# Substitutions in a nanobody designed against an HD/PDEase domain-containing protein

The target is an HD/PDEase domain-containing protein from a marine sediment metagenome, and the sequence used may represent one domain of it. The modelled binding site spans helices and loops bearing acidic, basic and aromatic side chains.

Target sequence: MIQVDRARALAQIAHAGQKYGKEDYFEAHVSEVARRVEKATKHVYGSDHVIVAYLHDIVEDTAVTLDHLVDFGFGPEIVKSVDALTRRTGEEYFDYIERVKADDRFAPFVKYCDLEANINRNTKPSLIERNKKALDILHHAMTW

Starting nanobody (VHH) sequence: EVQLVESGGGLVQAGGSLRLSCVASGIEVSGNTIAWYRQPPGNERDWVATIKIRGLEYADSVKGRFTVSRDNAKNTLYLQMNSLEPEDTATYYCWDRKNDIWGQGTLVTVSS

A model of the two together, with the target as the first chain:
């Protein structure tokens, strides 16, 4: 289906022109996170984790809003998890991670894959350390 | 290596204007989300404004007075500050959210 294709297409358009280093952000990051999530979930869960993976930065980084996602026809649990993944202005990083952890659907696992993808590309030691601490917090939540 | 260097700070009278610059290297400002923060003397950093690839956001305290813009050819982000008040006195920083890189800051002092 179709919902995954719609999420991918929307994310590709919304992130157009965004960069991750010298690379295209959608291709190098958003798609990579979705691939990691799909690999881990394809025989256990439906496609909703993959949908959220494609959409995980869309509200934070682009002009797309949560209301736009509703209007596009994404279900309430998908929209709720995208909201959880969207860091608020001025929110302390680990307060944000705890809020992601508290989502009882898709956000903790998608964020875990997001952090793994970022750590593979990070070069700044303090950012690597921050992201590893976030992984540890989320790993506990996921072993349930 | 990503670096951000702010400039343009200085002493200005209340009601005046100032334009700050944030010159980036190692990233393209056109393709990244970059934010302005400020740290008033003796206080924590406060968010000022964010420029996304498609969209701008401003703190309520600066709406209508401050404007963020880009010059992609110079790989530079600007903060135009108008109608300055003594409460705008702070060290101003630009921040690359994805890489968690801060500039060293530029001091703005607004005298009454």
């Amino acid at each position: 289906m179709i919902q995954v294709d719609r999420a991918r297409a929307l994310a590709q358009i919304a992130h157009a022109g965004q960069k991750y280093g010298k690379e295209d952000y959608f291709e190098a990051h958003v798609s990579e996170v979705a691939r990691r999530v799909e690999k881990a979930t394809k025989h256990v869960y439906g496609s909703d984790h993959v949908i959220v993976a494609y959409l995980h930065d869309i509200v934070e980084d682009t002009a797309v809003t949560l209301d736009h996602l509703v209007d596009f026809g994404f279900g309430p649990e998908i929209v709720k998890s995208v909201d959880a993944l969207t860091r608020r202005t001025g929110e302390e990083y680990f307060d944000y991670i705890e809020r992601v952890k508290a989502d009882d659907r898709f956000a903790p696992f998608v964020k875990y894959c997001d952090l793994e993808a970022n750590i593979n590309r990070n070069t700044k030691p303090s950012l690597i350390e921050r992201n590893k601490k976030a992984l540890d917090i989320l790993h506990h939540a996921m072993t349930w | 290596e990503v670096q951000l260097v702010e400039s343009g700070g200085g002493l200005v009278q209340a009601g005046g204007s100032l334009r700050l610059s944030c010159v980036a290297s190692g990233i393209e400002v056109s393709g990244n989300t970059i934010a302005w923060y400020r740290q008033p003397p003796g206080n924590e950093r406060d968010w000022v404004a964010t420029i996304k690839i498609r969209g701008l956001e401003y703190a309520d305290s600066v709406k209508g007075r401050f404007t963020v813009s880009r010059d992609n050819a110079k790989n530079t982000l600007y903060l135009q500050m108008n109608s300055l008040e003594p409460e705008d006195t702070a060290t101003y920083y630009c921040w690359d959210r994805k890489n968690d890189i801060w500039g060293q800051g530029t001091l703005v002092t607004v005298s009454s």

All structures and binding outcomes here come from computation, not experiment. Each trial alters the best design so far, called the parent. Residues are numbered sequentially along each chain, not by an antibody scheme.

## Trial 1: K52N

Binder K52, in CDR2, hydrogen-bonds to the backbone of target V59 and E60 and rests against D61. Asparagine here is predicted to destabilize the complex. The variant cannot be placed reliably, but its short, neutral amide probably fails to reach the backbone oxygens that lysine serves.

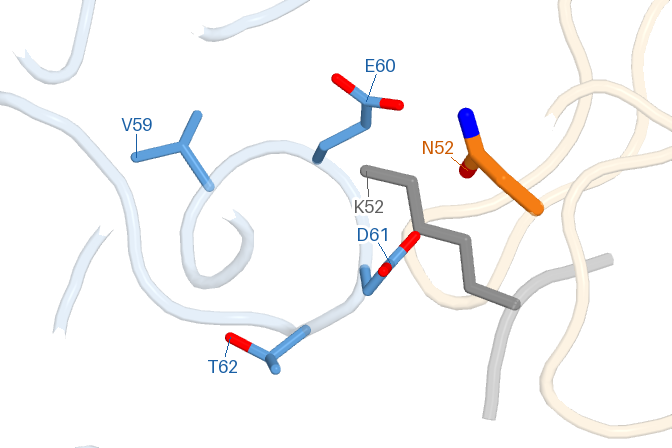
K52N beside target V59, E60, D61 and T62, with the old side chain gray, the new one orange and target residues blue. These views use one predicted model apiece and draw its polar contacts as dashes; the text counts only contacts that most of the models share.

## Trial 2: K98M

Methionine replaces binder K98 in CDR3, which packs against and hydrogen-bonds to target Y25 and forms salt bridges with D57 and D61. The variant is predicted to bind worse, and its pose is uncertain. Methionine keeps much of lysine's length, suggesting that the charged, hydrogen-bonding tip matters.

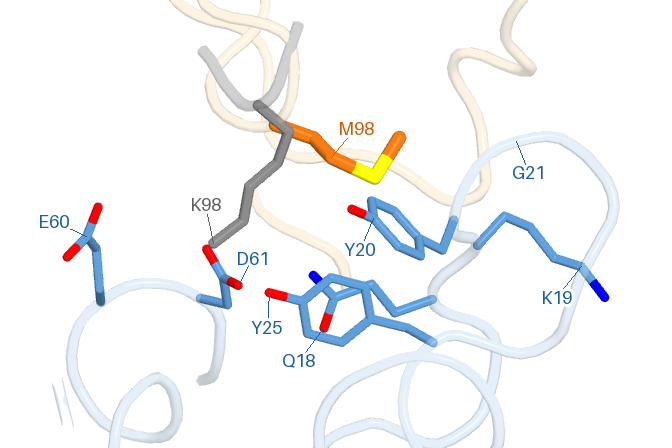
K98M with target Y20, Y25, E60 and D61.

## Trial 3: E57N

Binder E57, in CDR2, only grazes target T89. Changing it to asparagine is expected to reduce affinity. No dependable pose emerges, and the faint original contact does not explain the loss.

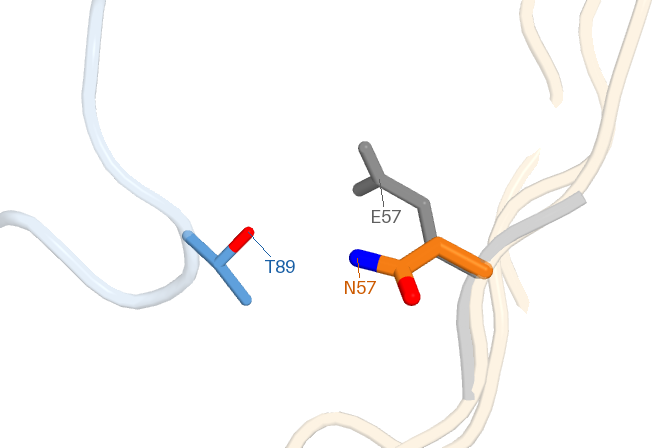
E57N, overlaid on the parent's pose, near target T89.

## Trial 4: R54V

In CDR2, binder R54 hydrogen-bonds to the backbone of target A14, while its main chain pairs with that of target A63. A valine substitution is predicted to destabilize the complex. The new arrangement is unresolved, though valine's inability to donate a side-chain hydrogen bond is a plausible cause.

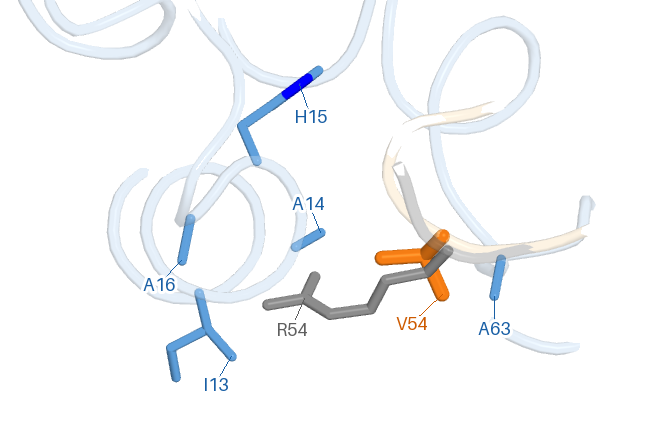
R54V, overlaid on the parent's pose, with target I13 to A16 and A63.

## Trial 5: G31Y

Binder G31, in CDR1, shares a main-chain hydrogen bond with target K19. With tyrosine here, the nanobody is predicted to bind worse, so the starting design remains the parent. The variant has no well-defined placement; the ring may crowd this close backbone approach, or the loop may need glycine's flexibility.

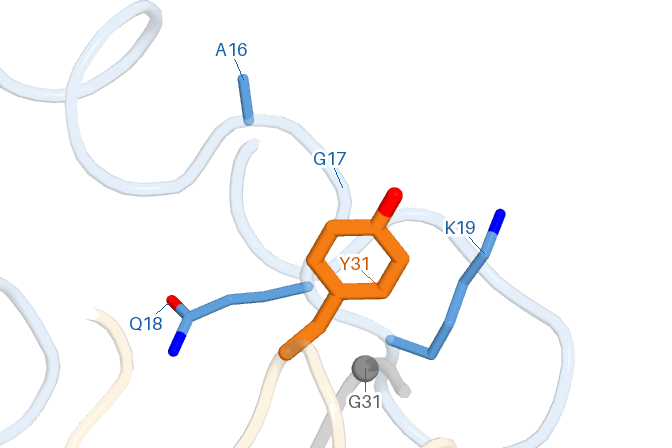
G31Y beside target A16 to K19.

## Trial 6: N32Y and I53V

Two binder residues change together: N32 in CDR1, which brushes target K19, and I53 in CDR2, which lies against target Q18. The pair is expected to enhance affinity and is carried forward.

Binder Y32 packs against target K19 and hydrogen-bonds to the backbone of G21, while binder V53 contacts target G17 and Q18. An aromatic ring can cover lysine's aliphatic stem, and the smaller valine may fit the loop more closely. Neither substitution can be credited alone from this trial.

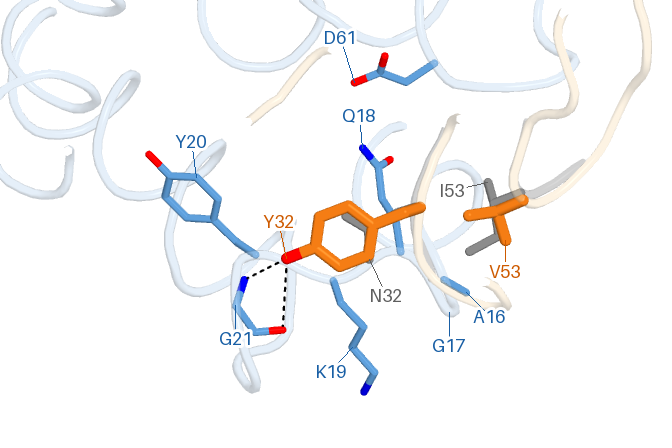
N32Y and I53V with target A16 to G21 and D61.

## Trial 7: R97K

Lysine replaces binder R97 in CDR3, which leans on target E60 and forms salt bridges with E60 and D61. The substitution is predicted to stabilize the complex greatly, and the variant becomes the parent.

K97 keeps both interactions with target E60 but lacks the D61 bridge. Neighbouring binder K98 trades its bridges to target D57 and D61 for packing against Y20 and a hydrogen bond to N118. The smaller cation may let CDR3 settle into a better fit, despite the lost ion pairs.

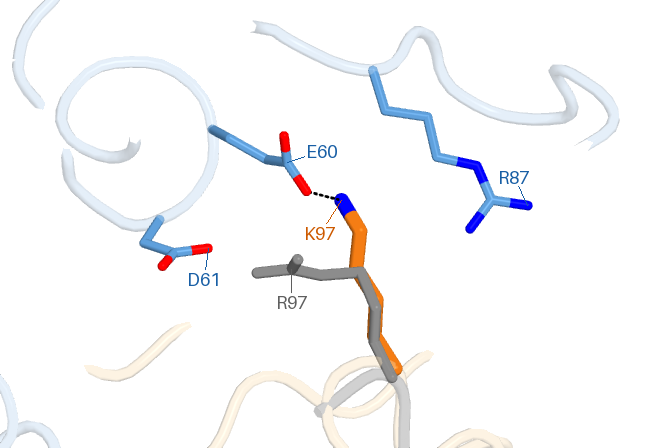
R97K with target E60, D61 and R87.

## Trial 8: K98V

Binder K98 now lies against target Y20 and Y25 and hydrogen-bonds to Y25 and N118. Shortening it to valine is expected to reduce affinity. V98 retains only the Y20 contact, although binder K97 regains a salt bridge to target D61. As with methionine, loss of the polar, charged tip is a likely cause.

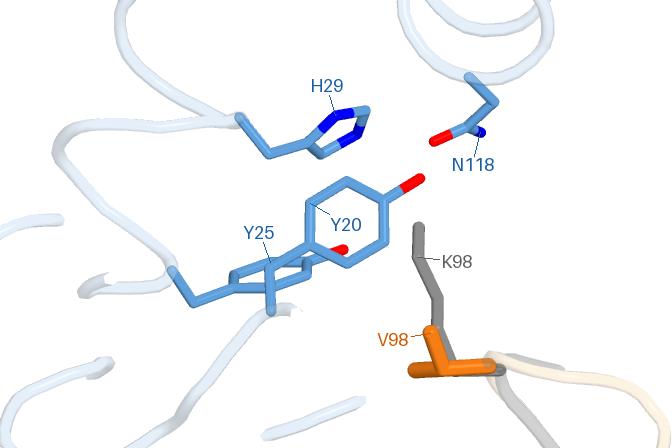
K98V with target Y20, Y25, H29 and N118.

## Trial 9: K52A

In this parent, binder K52 hydrogen-bonds to the backbone of target E60 and T62 and contacts D61. The alanine variant is predicted to bind far worse. It yields no trustworthy pose, but a methyl group cannot make those bonds, which supports an anchoring role for lysine.

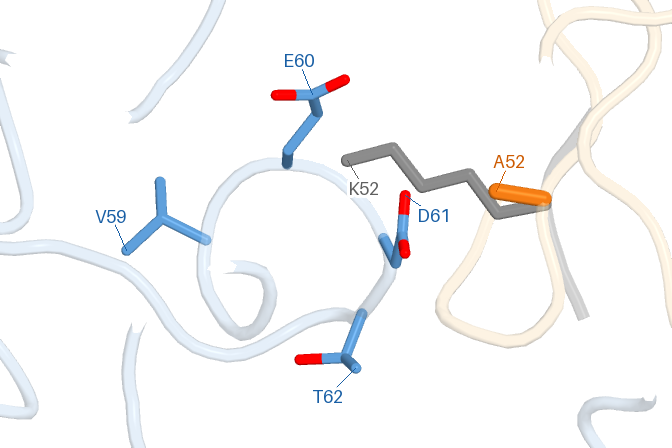
K52A, overlaid on the parent's pose, with target V59 to T62.

## Trial 10: N99D

Aspartate replaces binder N99, a CDR3 residue in marginal contact with target K124 and L127. Predicted affinity is essentially unchanged, and the parent is retained. D99 is just as peripheral, apparently too loosely engaged to profit from the positive charge of target K124.

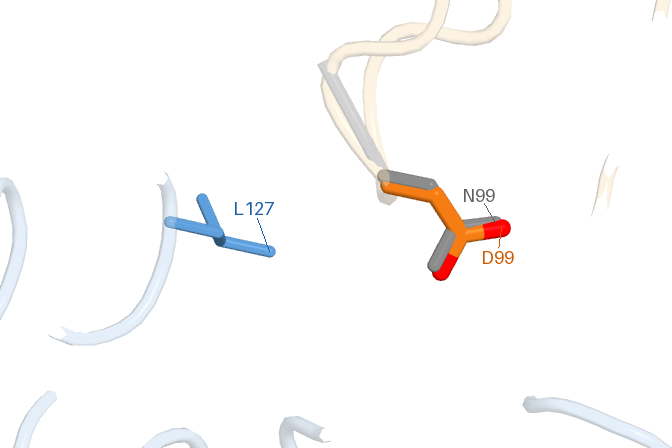
N99D near target L127.

## Trial 11: G55A

Binder G55, in CDR2, has no persistent contact with the target. Alanine here is predicted to stabilize the complex and is kept. Its methyl group meets target A63, and binder framework residue Y37 gains a hydrogen bond to the backbone of target G90. Alanine may fill a small gap while restraining the loop.

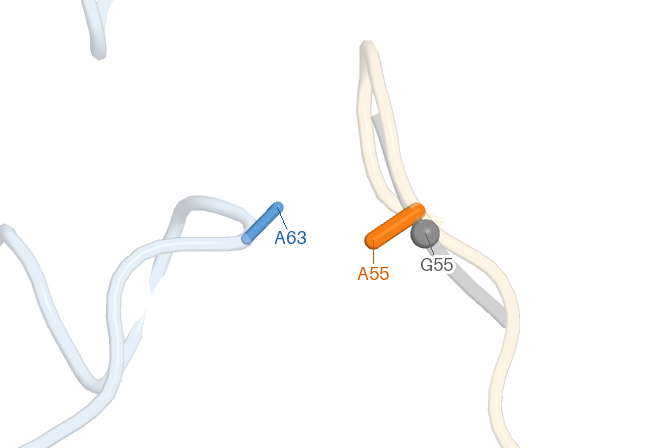
G55A beside target A63.

## Trial 12: K52Q

Glutamine replaces binder K52, which now hydrogen-bonds to the backbone of target V59, E60 and T62 and packs against D61 and T62. This is expected to reduce affinity sharply, and the bound geometry is uncertain. Since even a fairly long neutral donor falls short, the site probably favors lysine's charged ammonium group, which can engage several carbonyls at once.

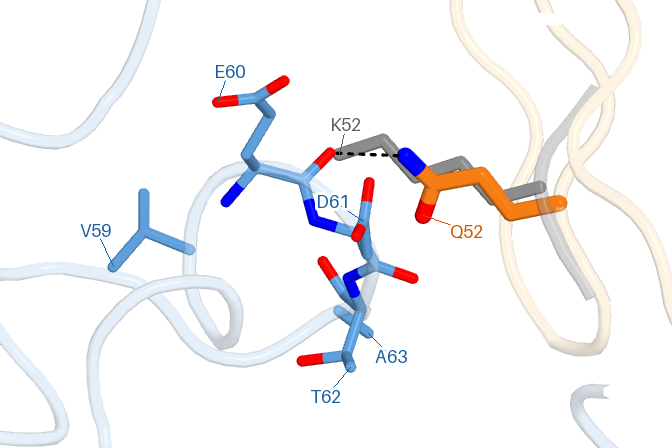
K52Q with target V59 to A63.

## Trial 13: K98R

Binder K98, still contacting target Y20, Y25 and N118, becomes arginine. The variant is predicted to bind about as well as the parent, which stays in place. R98 preserves packing with both tyrosines and the Y25 hydrogen bond, exchanging the N118 bond for a salt bridge to target D61. Either long cation appears to suit this position.

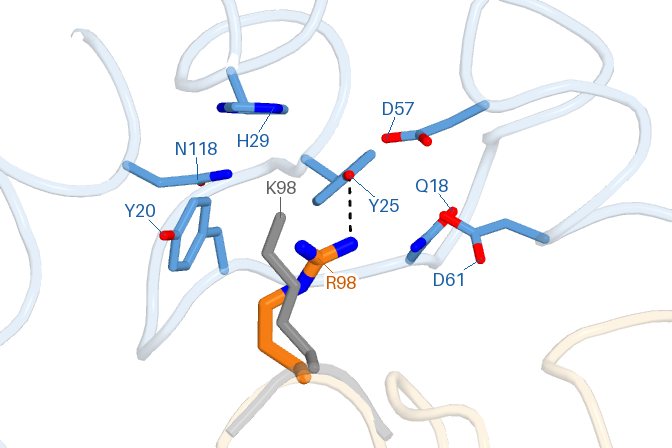
K98R with target Y20, Y25, D57, D61 and N118.

## Trial 14: R54F

Binder R54 now rests on target A16 and hydrogen-bonds to its backbone. Introducing phenylalanine is predicted to destabilize the complex severely. F54 merely skims target A16 and A63, and the hydrogen bonds from binder Y37 to target G90 and binder K98 to target N118 disappear. Together with the valine result, this suggests that hydrophobic bulk cannot replace arginine's polar reach.

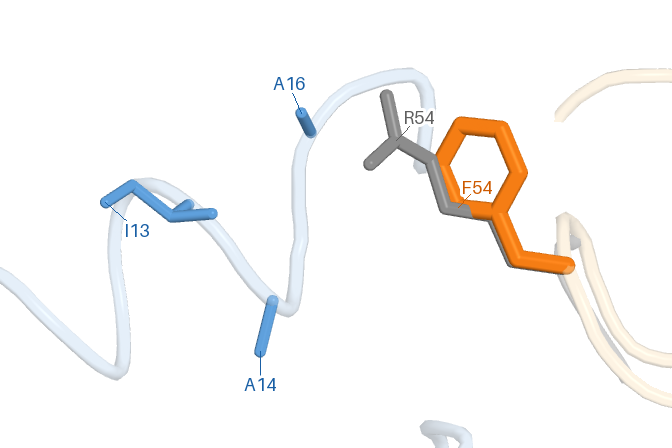
R54F with target I13, A14 and A16.

## Trial 15: Y32I

Isoleucine replaces binder Y32, which covers target K19 and hydrogen-bonds to the G21 backbone. The resulting nanobody is predicted to bind worse. I32 scarcely reaches K19. Binder K98 shifts from target Y20 and N118 to salt bridges with D57 and D61, and binder D100 loses a bridge to target R130. Tyrosine thus appears useful in its own right, perhaps also helping to position CDR3.

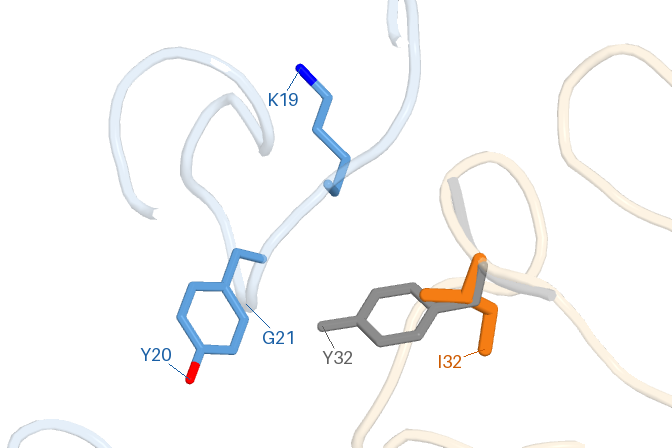
Y32I beside target K19, Y20 and G21.

## Trial 16: T33V

Binder T33, in CDR1, makes only glancing contact with target D61. Substituting valine is expected to enhance affinity, and the change is adopted.

V33 packs against target D61. Binder V53 gains a main-chain hydrogen bond with target D61 and contact with T62 while leaving G17. Binder K52 gains packing against target E60 but loses its bond to the T62 backbone. Exchanging a hydroxyl for a methyl may seat CDR2 more snugly along this stretch.

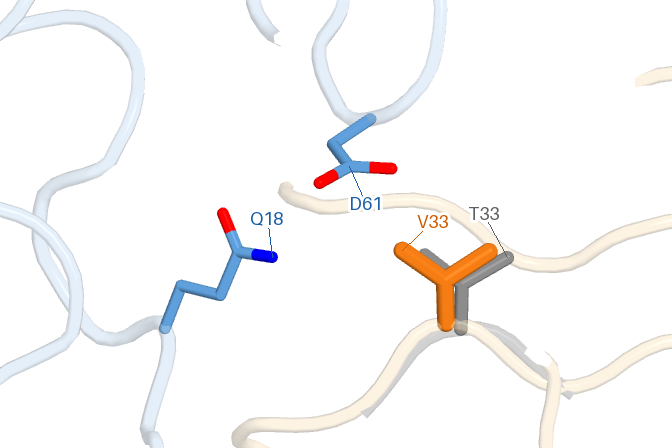
T33V with target Q18 and D61.

## The design with N32Y, T33V, I53V, G55A and R97K

The best design overall carries these five substitutions. It has a confidently modelled interface and is predicted to bind far better than the starting nanobody.

Final sequence: EVQLVESGGGLVQAGGSLRLSCVASGIEVSGYVIAWYRQPPGNERDWVATIKVRALEYADSVKGRFTVSRDNAKNTLYLQMNSLEPEDTATYYCWDKKNDIWGQGTLVTVSS

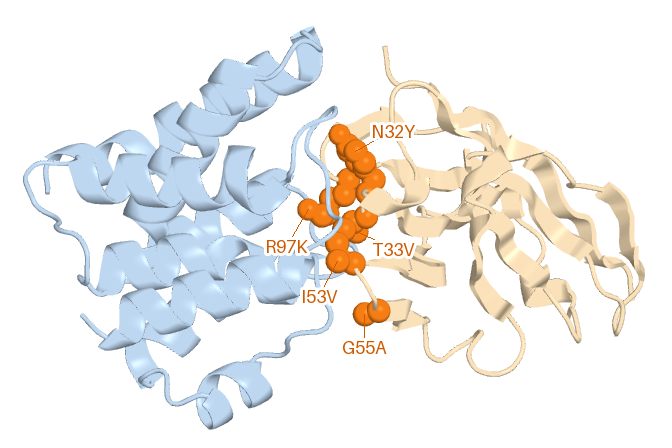
The final complex, with the target pale blue, the binder pale orange and side chains that differ from the start as orange spheres.

The predictions favor a binder that surrounds the target's acidic V59 to A63 stretch with well-placed cations and compact nonpolar groups. On the binder, that means lysine at 52 for backbone hydrogen bonds, lysine over arginine at 97 for the carboxylates, and valine at 33 and alanine at 55 for close packing. V53 also fits, although its contribution is never isolated.

Along the target's I13 to Y25 segment, the predictions favor binder glycine at 31, tyrosine at 32, arginine at 54 and lysine or arginine at 98, all of which make hydrogen bonds. Binder W47, D100 and I101 supply further, untested contacts, while position 99 tolerates aspartate. The changes to avoid, on these predictions, are neutral replacements at 52 or 98, hydrophobic ones at 54, a bulky ring at 31, isoleucine at 32 and asparagine at 57.